# Varying a nanobody against a HIT domain-containing protein

Our target was a HIT domain-containing protein: MINFELDERLAADTLPIADLPLSRVLLMNDARYPWVILVPRHASISEVFELSANDQQQLWREATQLGDAMKEALGGDKVNIAALGNVVSQLHVHVVIRRHSDATWPAPVWGNGSPKPYDLDEQAQLRDQLLALINGLDV

Our starting nanobody, numbered sequentially along its chain, was: QLQLVESGGGLVQAGGSLRLSCTASGSTDNMGWFRQGPGKEREFVAVITSRRGLTYYVDSVKGRFTISRDNAKNTLYLQMNSLKSEDTAVYYCAAVKGDSSRLLSYWGKGTRVTVSS

The two are predicted to dock like this:
């Protein structure tokens, strides 16, 4: 049987954070927004409806609980939660903190401008903060 | 422009306690503590949120450290109990104010904590 393996493009564009019960949590390397990606650890899954009903519910719980904690701890005006998949077909769910003052408001972040990589200090500080949030979730 | 001034650092024996304070020159949104140990990168310690008053801690300090704030005094606290030698670091206060696109916008100059064995 095929084991779960993270897509090479997702791995290249992100920083690993932690695993939730279902999803691997990745930080998008774009300092313009606090932006995480949840990848359900299922082999050969590209669409949400390919997951069992229980796993669909679990995925949504993980995304919404983490989104709520991120908005509270990091601040922000809105949380955007989306599954696109037009470039990377492996099922992954974006959770993005938006601000009225961010680089692309009110437009979606996808395909909009150039990513701004985190510097090392920003990356380490945000990683630690996200770990603390994740460890506090009840999912 | 917002200024943050930390105090309360010092030399303490392992197992001891210290209370750090950070006074802000004005109102803030979320506030938190970071630290930088010798030869290490600055790491997150704790945050307290302004909207719901929730607290989050790095695992290594859970149960030993307590973050709190007094909004009337614009002051953030970190109560540090059961201190260990690995808690030795310069402790920095950090805050967010306004509609900033950055995670934490303002930083203090830090206060040194040394835990002796």
């Amino acid at each position: 049987m095929i084991n779960f393996e993270l897509d090479e493009r997702l791995a290249a564009d992100t920083l690993p954070i932690a695993d939730l019960p279902l999803s691997r949590v990745l930080l998008m390397n774009d300092a313009r927004y606090p932006w995480v990606i949840l990848v359900p650890r299922h082999a050969s899954i590209s669409e949400v409806f390919e997951l069992s009903a229980n796993d669909q519910q679990q995925l949504w719980r993980e995304a919404t609980q983490l989104g709520d904690a991120m908005k509270e701890a990091l601040g922000g005006d809105k949380v955007n939660i989306a599954a696109l998949g037009n470039v990377v077909s492996q099922l992954h769910v974006h959770v993005v903190i938006r601000r009225h003052s961010d680089a692309t408001w009110p437009a979606p972040v996808w395909g909009n401008g150039s990513p701004k990589p985190y510097d090392l200090d920003e990356q380490a500080q945000l990683r630690d903060q996200l770990l603390a949030l994740i460890n506090g979730l009840d999912v | 422009q917002l200024q943050l001034v930390e105090s309360g650092g010092g030399l303490v024996q392992a197992g001891g306690s210290l209370r750090l304070s950070c006074t802000a020159s004005g109102s803030t949104d979320n506030m938190g503590w970071f630290r930088q140990g010798p030869g290490k990168e600055r790491e997150f310690v704790a945050v307290i949120t302004s909207r719901r008053g929730l607290t989050y801690y790095v695992d290594s300090v859970k149960g030993r450290f307590t973050i709190s704030r007094d909004n009337a005094k614009n002051t953030l606290y970190l109560q540090m109990n059961s201190l260990k030698s690995e808690d030795t670091a310069v402790y920095y206060c950090a805050a967010v104010k306004g509609d900033s696109s950055r995670l934490l916008s303002y930083w203090g100059k830090g206060t040194r904590v040394t835990v002796s064995s």

All structures and binding outcomes here were computed, and none was measured.

## 1. V47->Y + L54->H

We began with the starting nanobody as the template. Its V47 had no steady partner, while L54 lay against target E72. In terms of predicted binding, the pair was a large step backward. No reliable pose emerged, so we could not say which replacement was responsible.

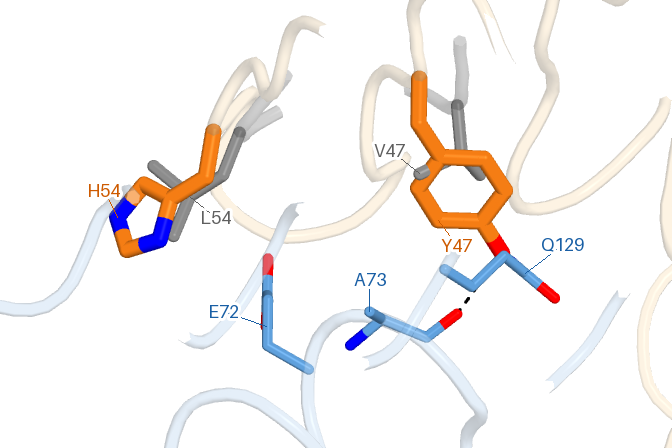
V47->Y + L54->H near target E72, A73 and Q129, with old side chains gray, new ones orange and target residues blue. These views use one predicted model apiece and draw its polar contacts as dashes; only those that persist from model to model count as bonds in the text.

## 2. R52->K + D99->L

Binder R52 formed a salt bridge with target D68 and met E72 through packing and a backbone hydrogen bond. D99 hydrogen-bonded to target S101. Carrying both replacements, the nanobody was predicted to bind far more weakly than the template. Its placement was uncertain; lysine's different geometry or leucine's lack of polarity might have mattered.

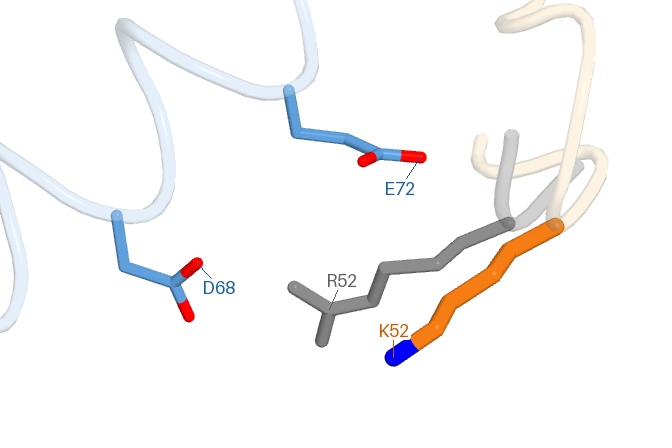
R52->K, overlaid on the template's pose, near target D68 and E72.

## 3. R52->N + R102->D

Here R52 touched target D68 and E72, while binder R102 paired with target E122 near the positive K116. Together, the replacements sharply decreased computed affinity. There was no dependable pose, though removing two positive charges beside acidic partners offered a possible reason.

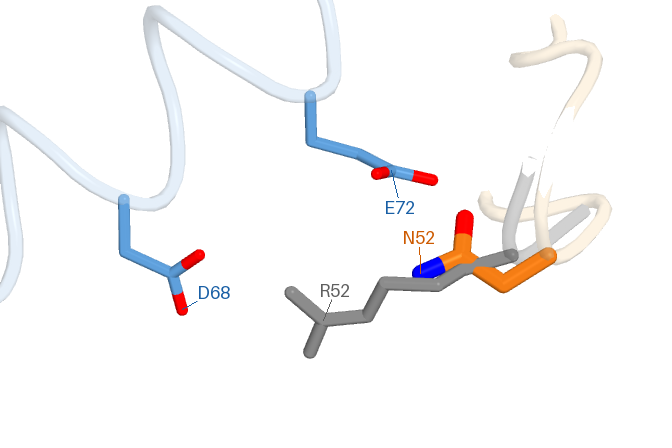
R52->N, overlaid on the template's pose, near target D68 and E72.

## 4. Y56->R + D99->S

The ring of binder Y56 rested on target A73 and L133, and D99 bonded to target S101. After these replacements, the modelled binder held on far more loosely than the template. It could not be placed reliably, but a charged arginine plausibly suited that nonpolar patch poorly.

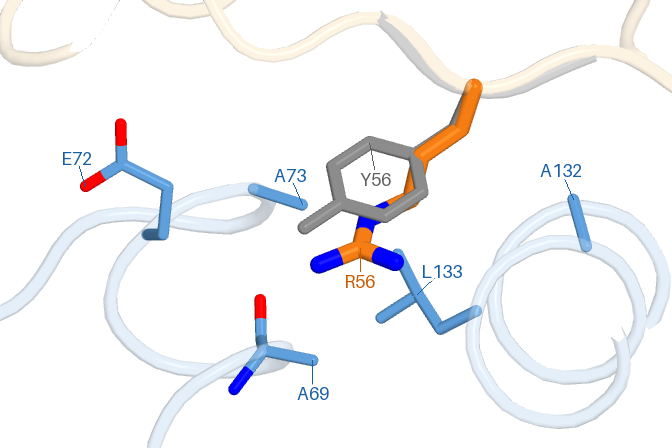
Y56->R, overlaid on the template's pose, near target A69, A73 and L133.

## 5. R51->G + S100->D

Binder R51 made a salt bridge with target E72, and S100 a backbone hydrogen bond with target R99. Applied to the template, this pair strongly disfavored predicted binding. Without a trustworthy pose, the cause stayed open.

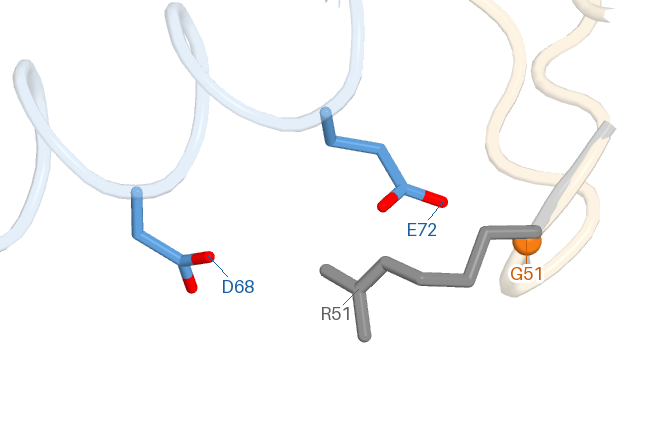
R51->G beside target D68 and E72.

## 6. R102->G

Binder R102 had mixed company: an attractive salt bridge with target E122, and a like charge nearby in target K116. In terms of predicted binding, glycine was an improvement, and this design became the template.

Glycine only grazed target A73, L74 and R99, but its neighbors adjusted. Binder L103 traded target L74 for E122 and Q125, and binder L104 gained a backbone hydrogen bond to Q125 as W107 lost contact with it. Removing the long, charged side chain probably let the loop settle against that helix.

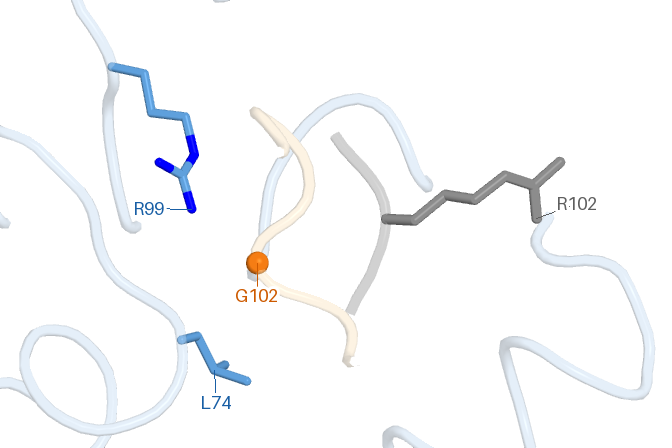
R102->G near target L74 and R99, with the earlier binder overlaid on the new pose.

## 7. G102->W

What about filling that space, where G102 merely brushed target A73, L74 and R99? Carrying tryptophan, the nanobody was predicted to be a weaker binder, so glycine stayed.

The ring packed against target A31, Y33, P34, L74, Y118 and L126 and hydrogen-bonded to A31's backbone. However, binder S100 lost its bond to target R99, and D59 its contact with target N135. Accommodating so large a ring may have cost more than it returned.

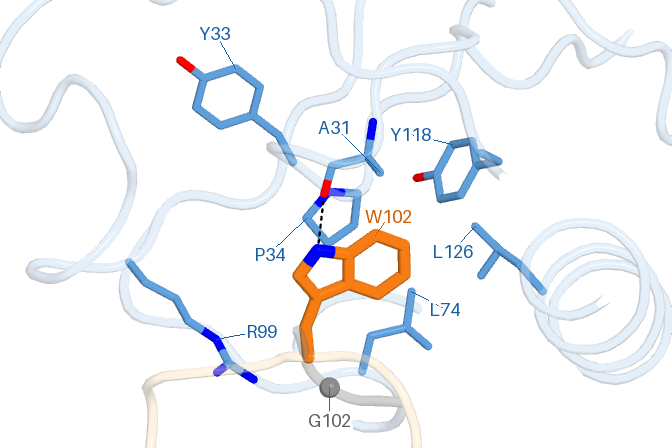
G102->W among target A31, Y33, P34, L74, Y118 and L126.

## 8. R51->Y + S101->G

Binder R51 packed against target E72 and paired with its charge; binder S101 lightly touched target P34 and R99. These replacements greatly decreased predicted affinity.

Tyrosine kept the packing without the salt bridge, and glycine made only glancing contacts. Target R99 gained a salt bridge to binder D99 but lost its bond to S100. Either the missing charge or a floppier loop could have contributed.

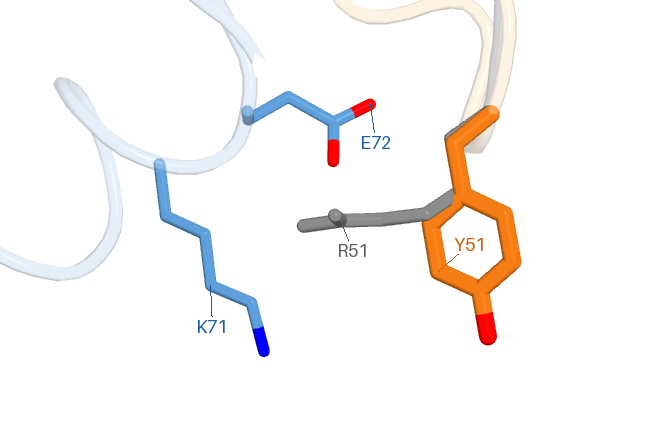
R51->Y beside target K71 and E72.

## 9. V96->Q + S100->Y

Binder V96 had no regular contact, and S100 had its backbone bond to target R99. After both replacements, the binder was expected to hold on far more tightly, and this became the template.

Q96 hydrogen-bonded to the backbone of target L74, and Y100 to target R99, while binder D59 left target N135. Glutamine's longer, polar side chain plausibly supplied a bond that valine could not, although we could not divide the credit.

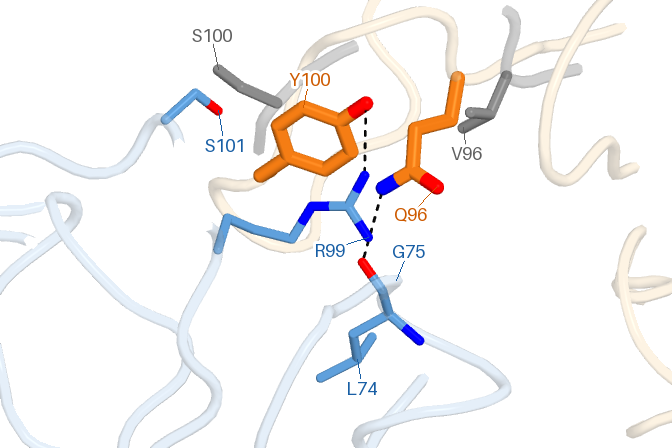
V96->Q + S100->Y near target L74, G75, R99 and S101.

## 10. L54->R + G102->Y

Binder L54 leaned on target E72, while G102 skimmed target P34, L74, L126 and Q129. Applied to the template, the pair favored predicted binding, and both replacements were carried forward.

R54 kept the E72 packing and added a salt bridge to target D68. Y102 settled against target P34, L74 and R99. Hydrogen bonds involving backbone appeared from binder K62 to target N135 and from binder S101 to target R99, while Q96's disappeared. Matching an acidic patch and filling a gap could each have helped.

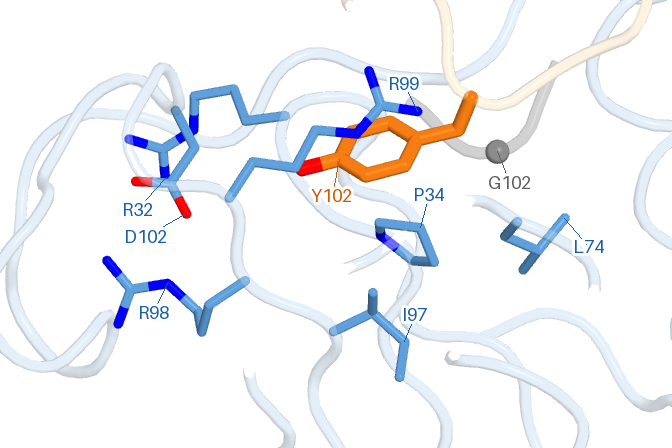
G102->Y among target P34, L74 and R99.

## 11. D99->S + L104->F

Binder D99 hydrogen-bonded to target S101, and L104 had a backbone bond with target Q125. In terms of computed binding, this design was a step backward.

S99 made backbone bonds with target R99 and S101, and F104 added packing against target Q125 and Q129. Meanwhile, binder Y102 shifted from target R99 toward A31 and Y33, suggesting a less favorable seating of the loop.

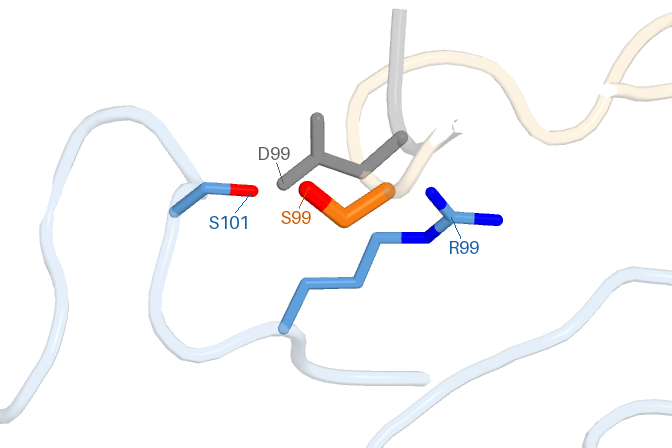
D99->S beside target R99 and S101.

## 12. V47->I

Binder V47 scarcely reached target Q129. Carrying isoleucine, the nanobody was predicted to bind about as well as the template, which we kept. The extra carbon gave only faint contact with target A73 and Q129, apparently too little to matter.

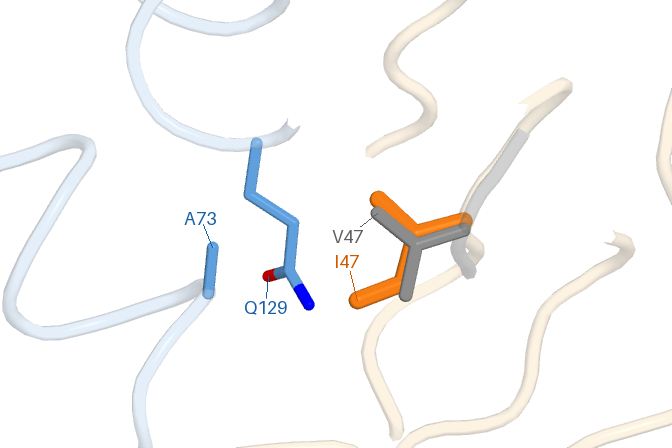
V47->I near target A73 and Q129.

## 13. R51->G + Y100->D

Binder R51 paired with target E72 but also sat near the positive K71; Y100 by now had no steady partner. The replacements left predicted affinity essentially unaltered, and the template stayed.

G51 hardly touched E72, and D100 found no partner. However, binder R54 picked up a salt bridge to E72, and Q96 regained its bond to target L74. Such compensation might explain why the residues that fared so badly in design 5 were tolerated here.

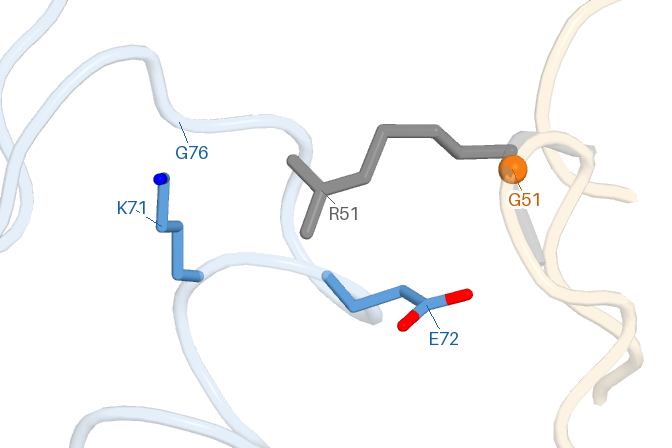
R51->G near target K71, E72 and G76.

## 14. T49->R + R54->H

Binder T49 hydrogen-bonded to target E72 and nestled against E72 and A73, while R54 engaged target D68 and E72. After these replacements, the modelled binder held on much more loosely.

The pose shifted: R49 lay against target G75, H54 had no steady contact, and bonds to target E72, D128 and N135 vanished elsewhere. Arginine may have been too long for threonine's place, while mostly neutral histidine was probably a poor partner for D68.

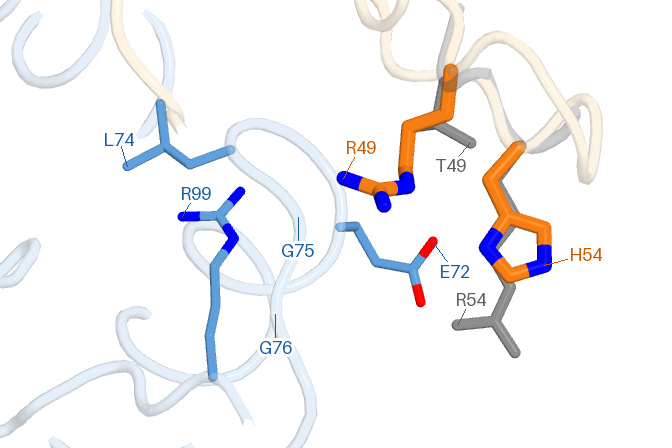
T49->R + R54->H near target E72, L74 and G75, with the earlier binder overlaid on the new pose.

## 15. L103->H

Binder L103 fitted against target E122, Q125 and L126. Applied to the template, this single replacement strongly disfavored predicted binding. Histidine still touched E122 and Q125 but lost L126. A polar ring was likely a poor substitute in that hydrophobic, leucine-to-leucine contact.

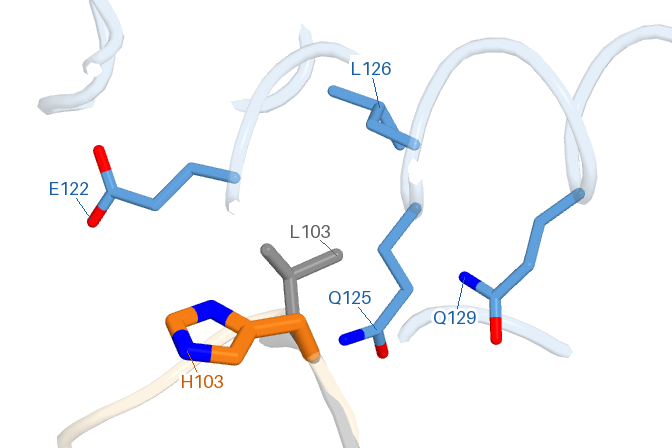
L103->H beside target E122, Q125, L126 and Q129.

## 16. R52->H + Y56->G

Binder R52 met target E72 through packing and a backbone bond, and Y56 covered target A69, A73 and L133. Carrying this pair, the nanobody was expected to be a far weaker binder.

H52 preserved both E72 contacts, but G56 only grazed target A132, and binder F44 lost its backbone bond to target D128. The missing tyrosine ring seemed the likelier cause, though it was not tested alone.

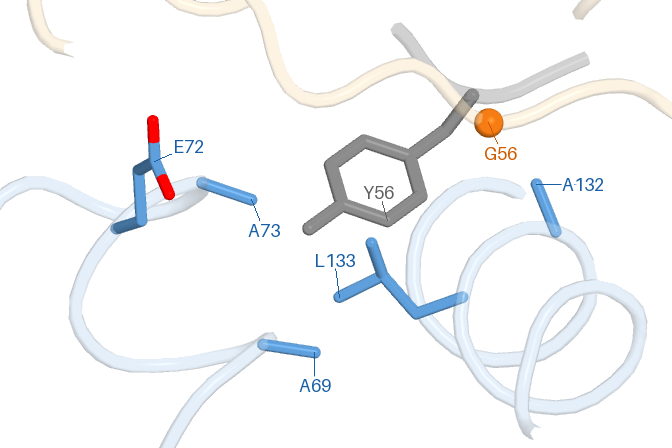
Y56->G near target A69, A73, A132 and L133.

## 17. L104->F

Binder L104, with its backbone bond to target Q125, was now replaced on its own. The change decreased computed affinity.

Phenylalanine kept that bond and packed against target Q125 and Q129. Yet binder Y102 again left target R99 for A31 and Y33, and binder D99 lost its bond to target S101. The bulkier ring probably disturbed the loop, which could also account for design 11.

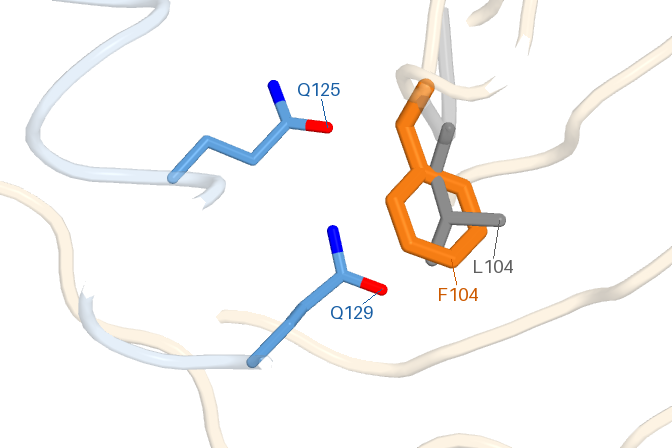
L104->F beside target Q125 and Q129.

## 18. Y56->S + D99->G

Binder Y56 spanned target A69, A73 and L133, and D99 bonded to target S101. After both replacements, the binder was predicted to hold on far more loosely than the template.

S56 packed only against target A132, G99 just brushed target R99, and binder R54 lost its packing on target E72. Reduced nonpolar contact and the missing hydrogen bond were both plausible causes.

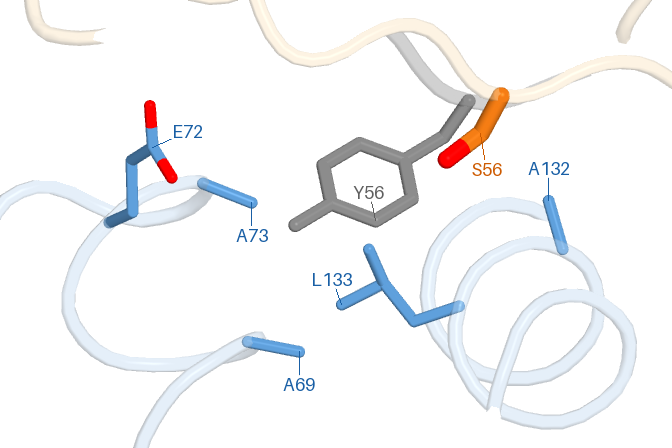
Y56->S near target A69, A73, A132 and L133.

## What the predictions favored

Our best nanobody was design 10, carrying L54->R + V96->Q + S100->Y + R102->Y relative to the start. Its interface was confidently modelled, and its predicted binding was far better.

Its sequence was: QLQLVESGGGLVQAGGSLRLSCTASGSTDNMGWFRQGPGKEREFVAVITSRRGRTYYVDSVKGRFTISRDNAKNTLYLQMNSLKSEDTAVYYCAAQKGDYSYLLSYWGKGTRVTVSS

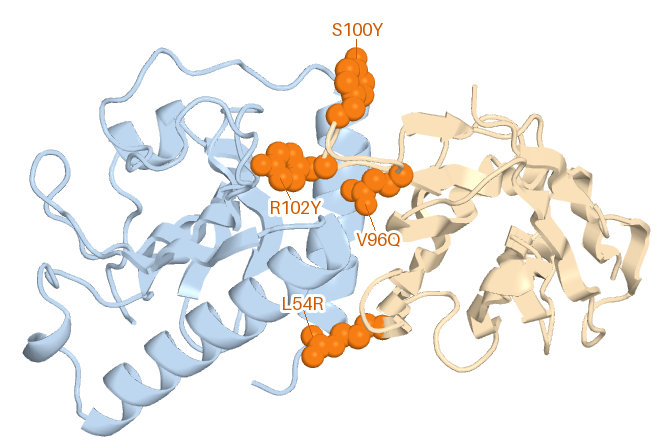
The whole final complex, with the target pale blue, the binder pale orange and side chains differing from the start as orange spheres.

So what did this target want? At its acidic D68 and E72, the predictions favored designs with arginine at binder positions 52 and 54 and a compact, hydrogen-bonding threonine at 49. On its nonpolar surfaces, they favored binder Y56 across target A69, A73 and L133 and, most clearly, binder L103 against target L126. Binder F44, never varied, rested on target D128, Q129 and A132.

In the binder's long loop, they favored Q96 together with Y100, although Y100 and R51 later proved jointly replaceable. At 102, glycine beat both arginine and tryptophan, and tyrosine did better still when introduced with R54.

The predictions argued against histidine at 103, phenylalanine at 104, and combinations that removed the ring at 56 or put arginine at 49. Extra packing did not pay in the designs where it displaced the loop's existing contacts with target R99.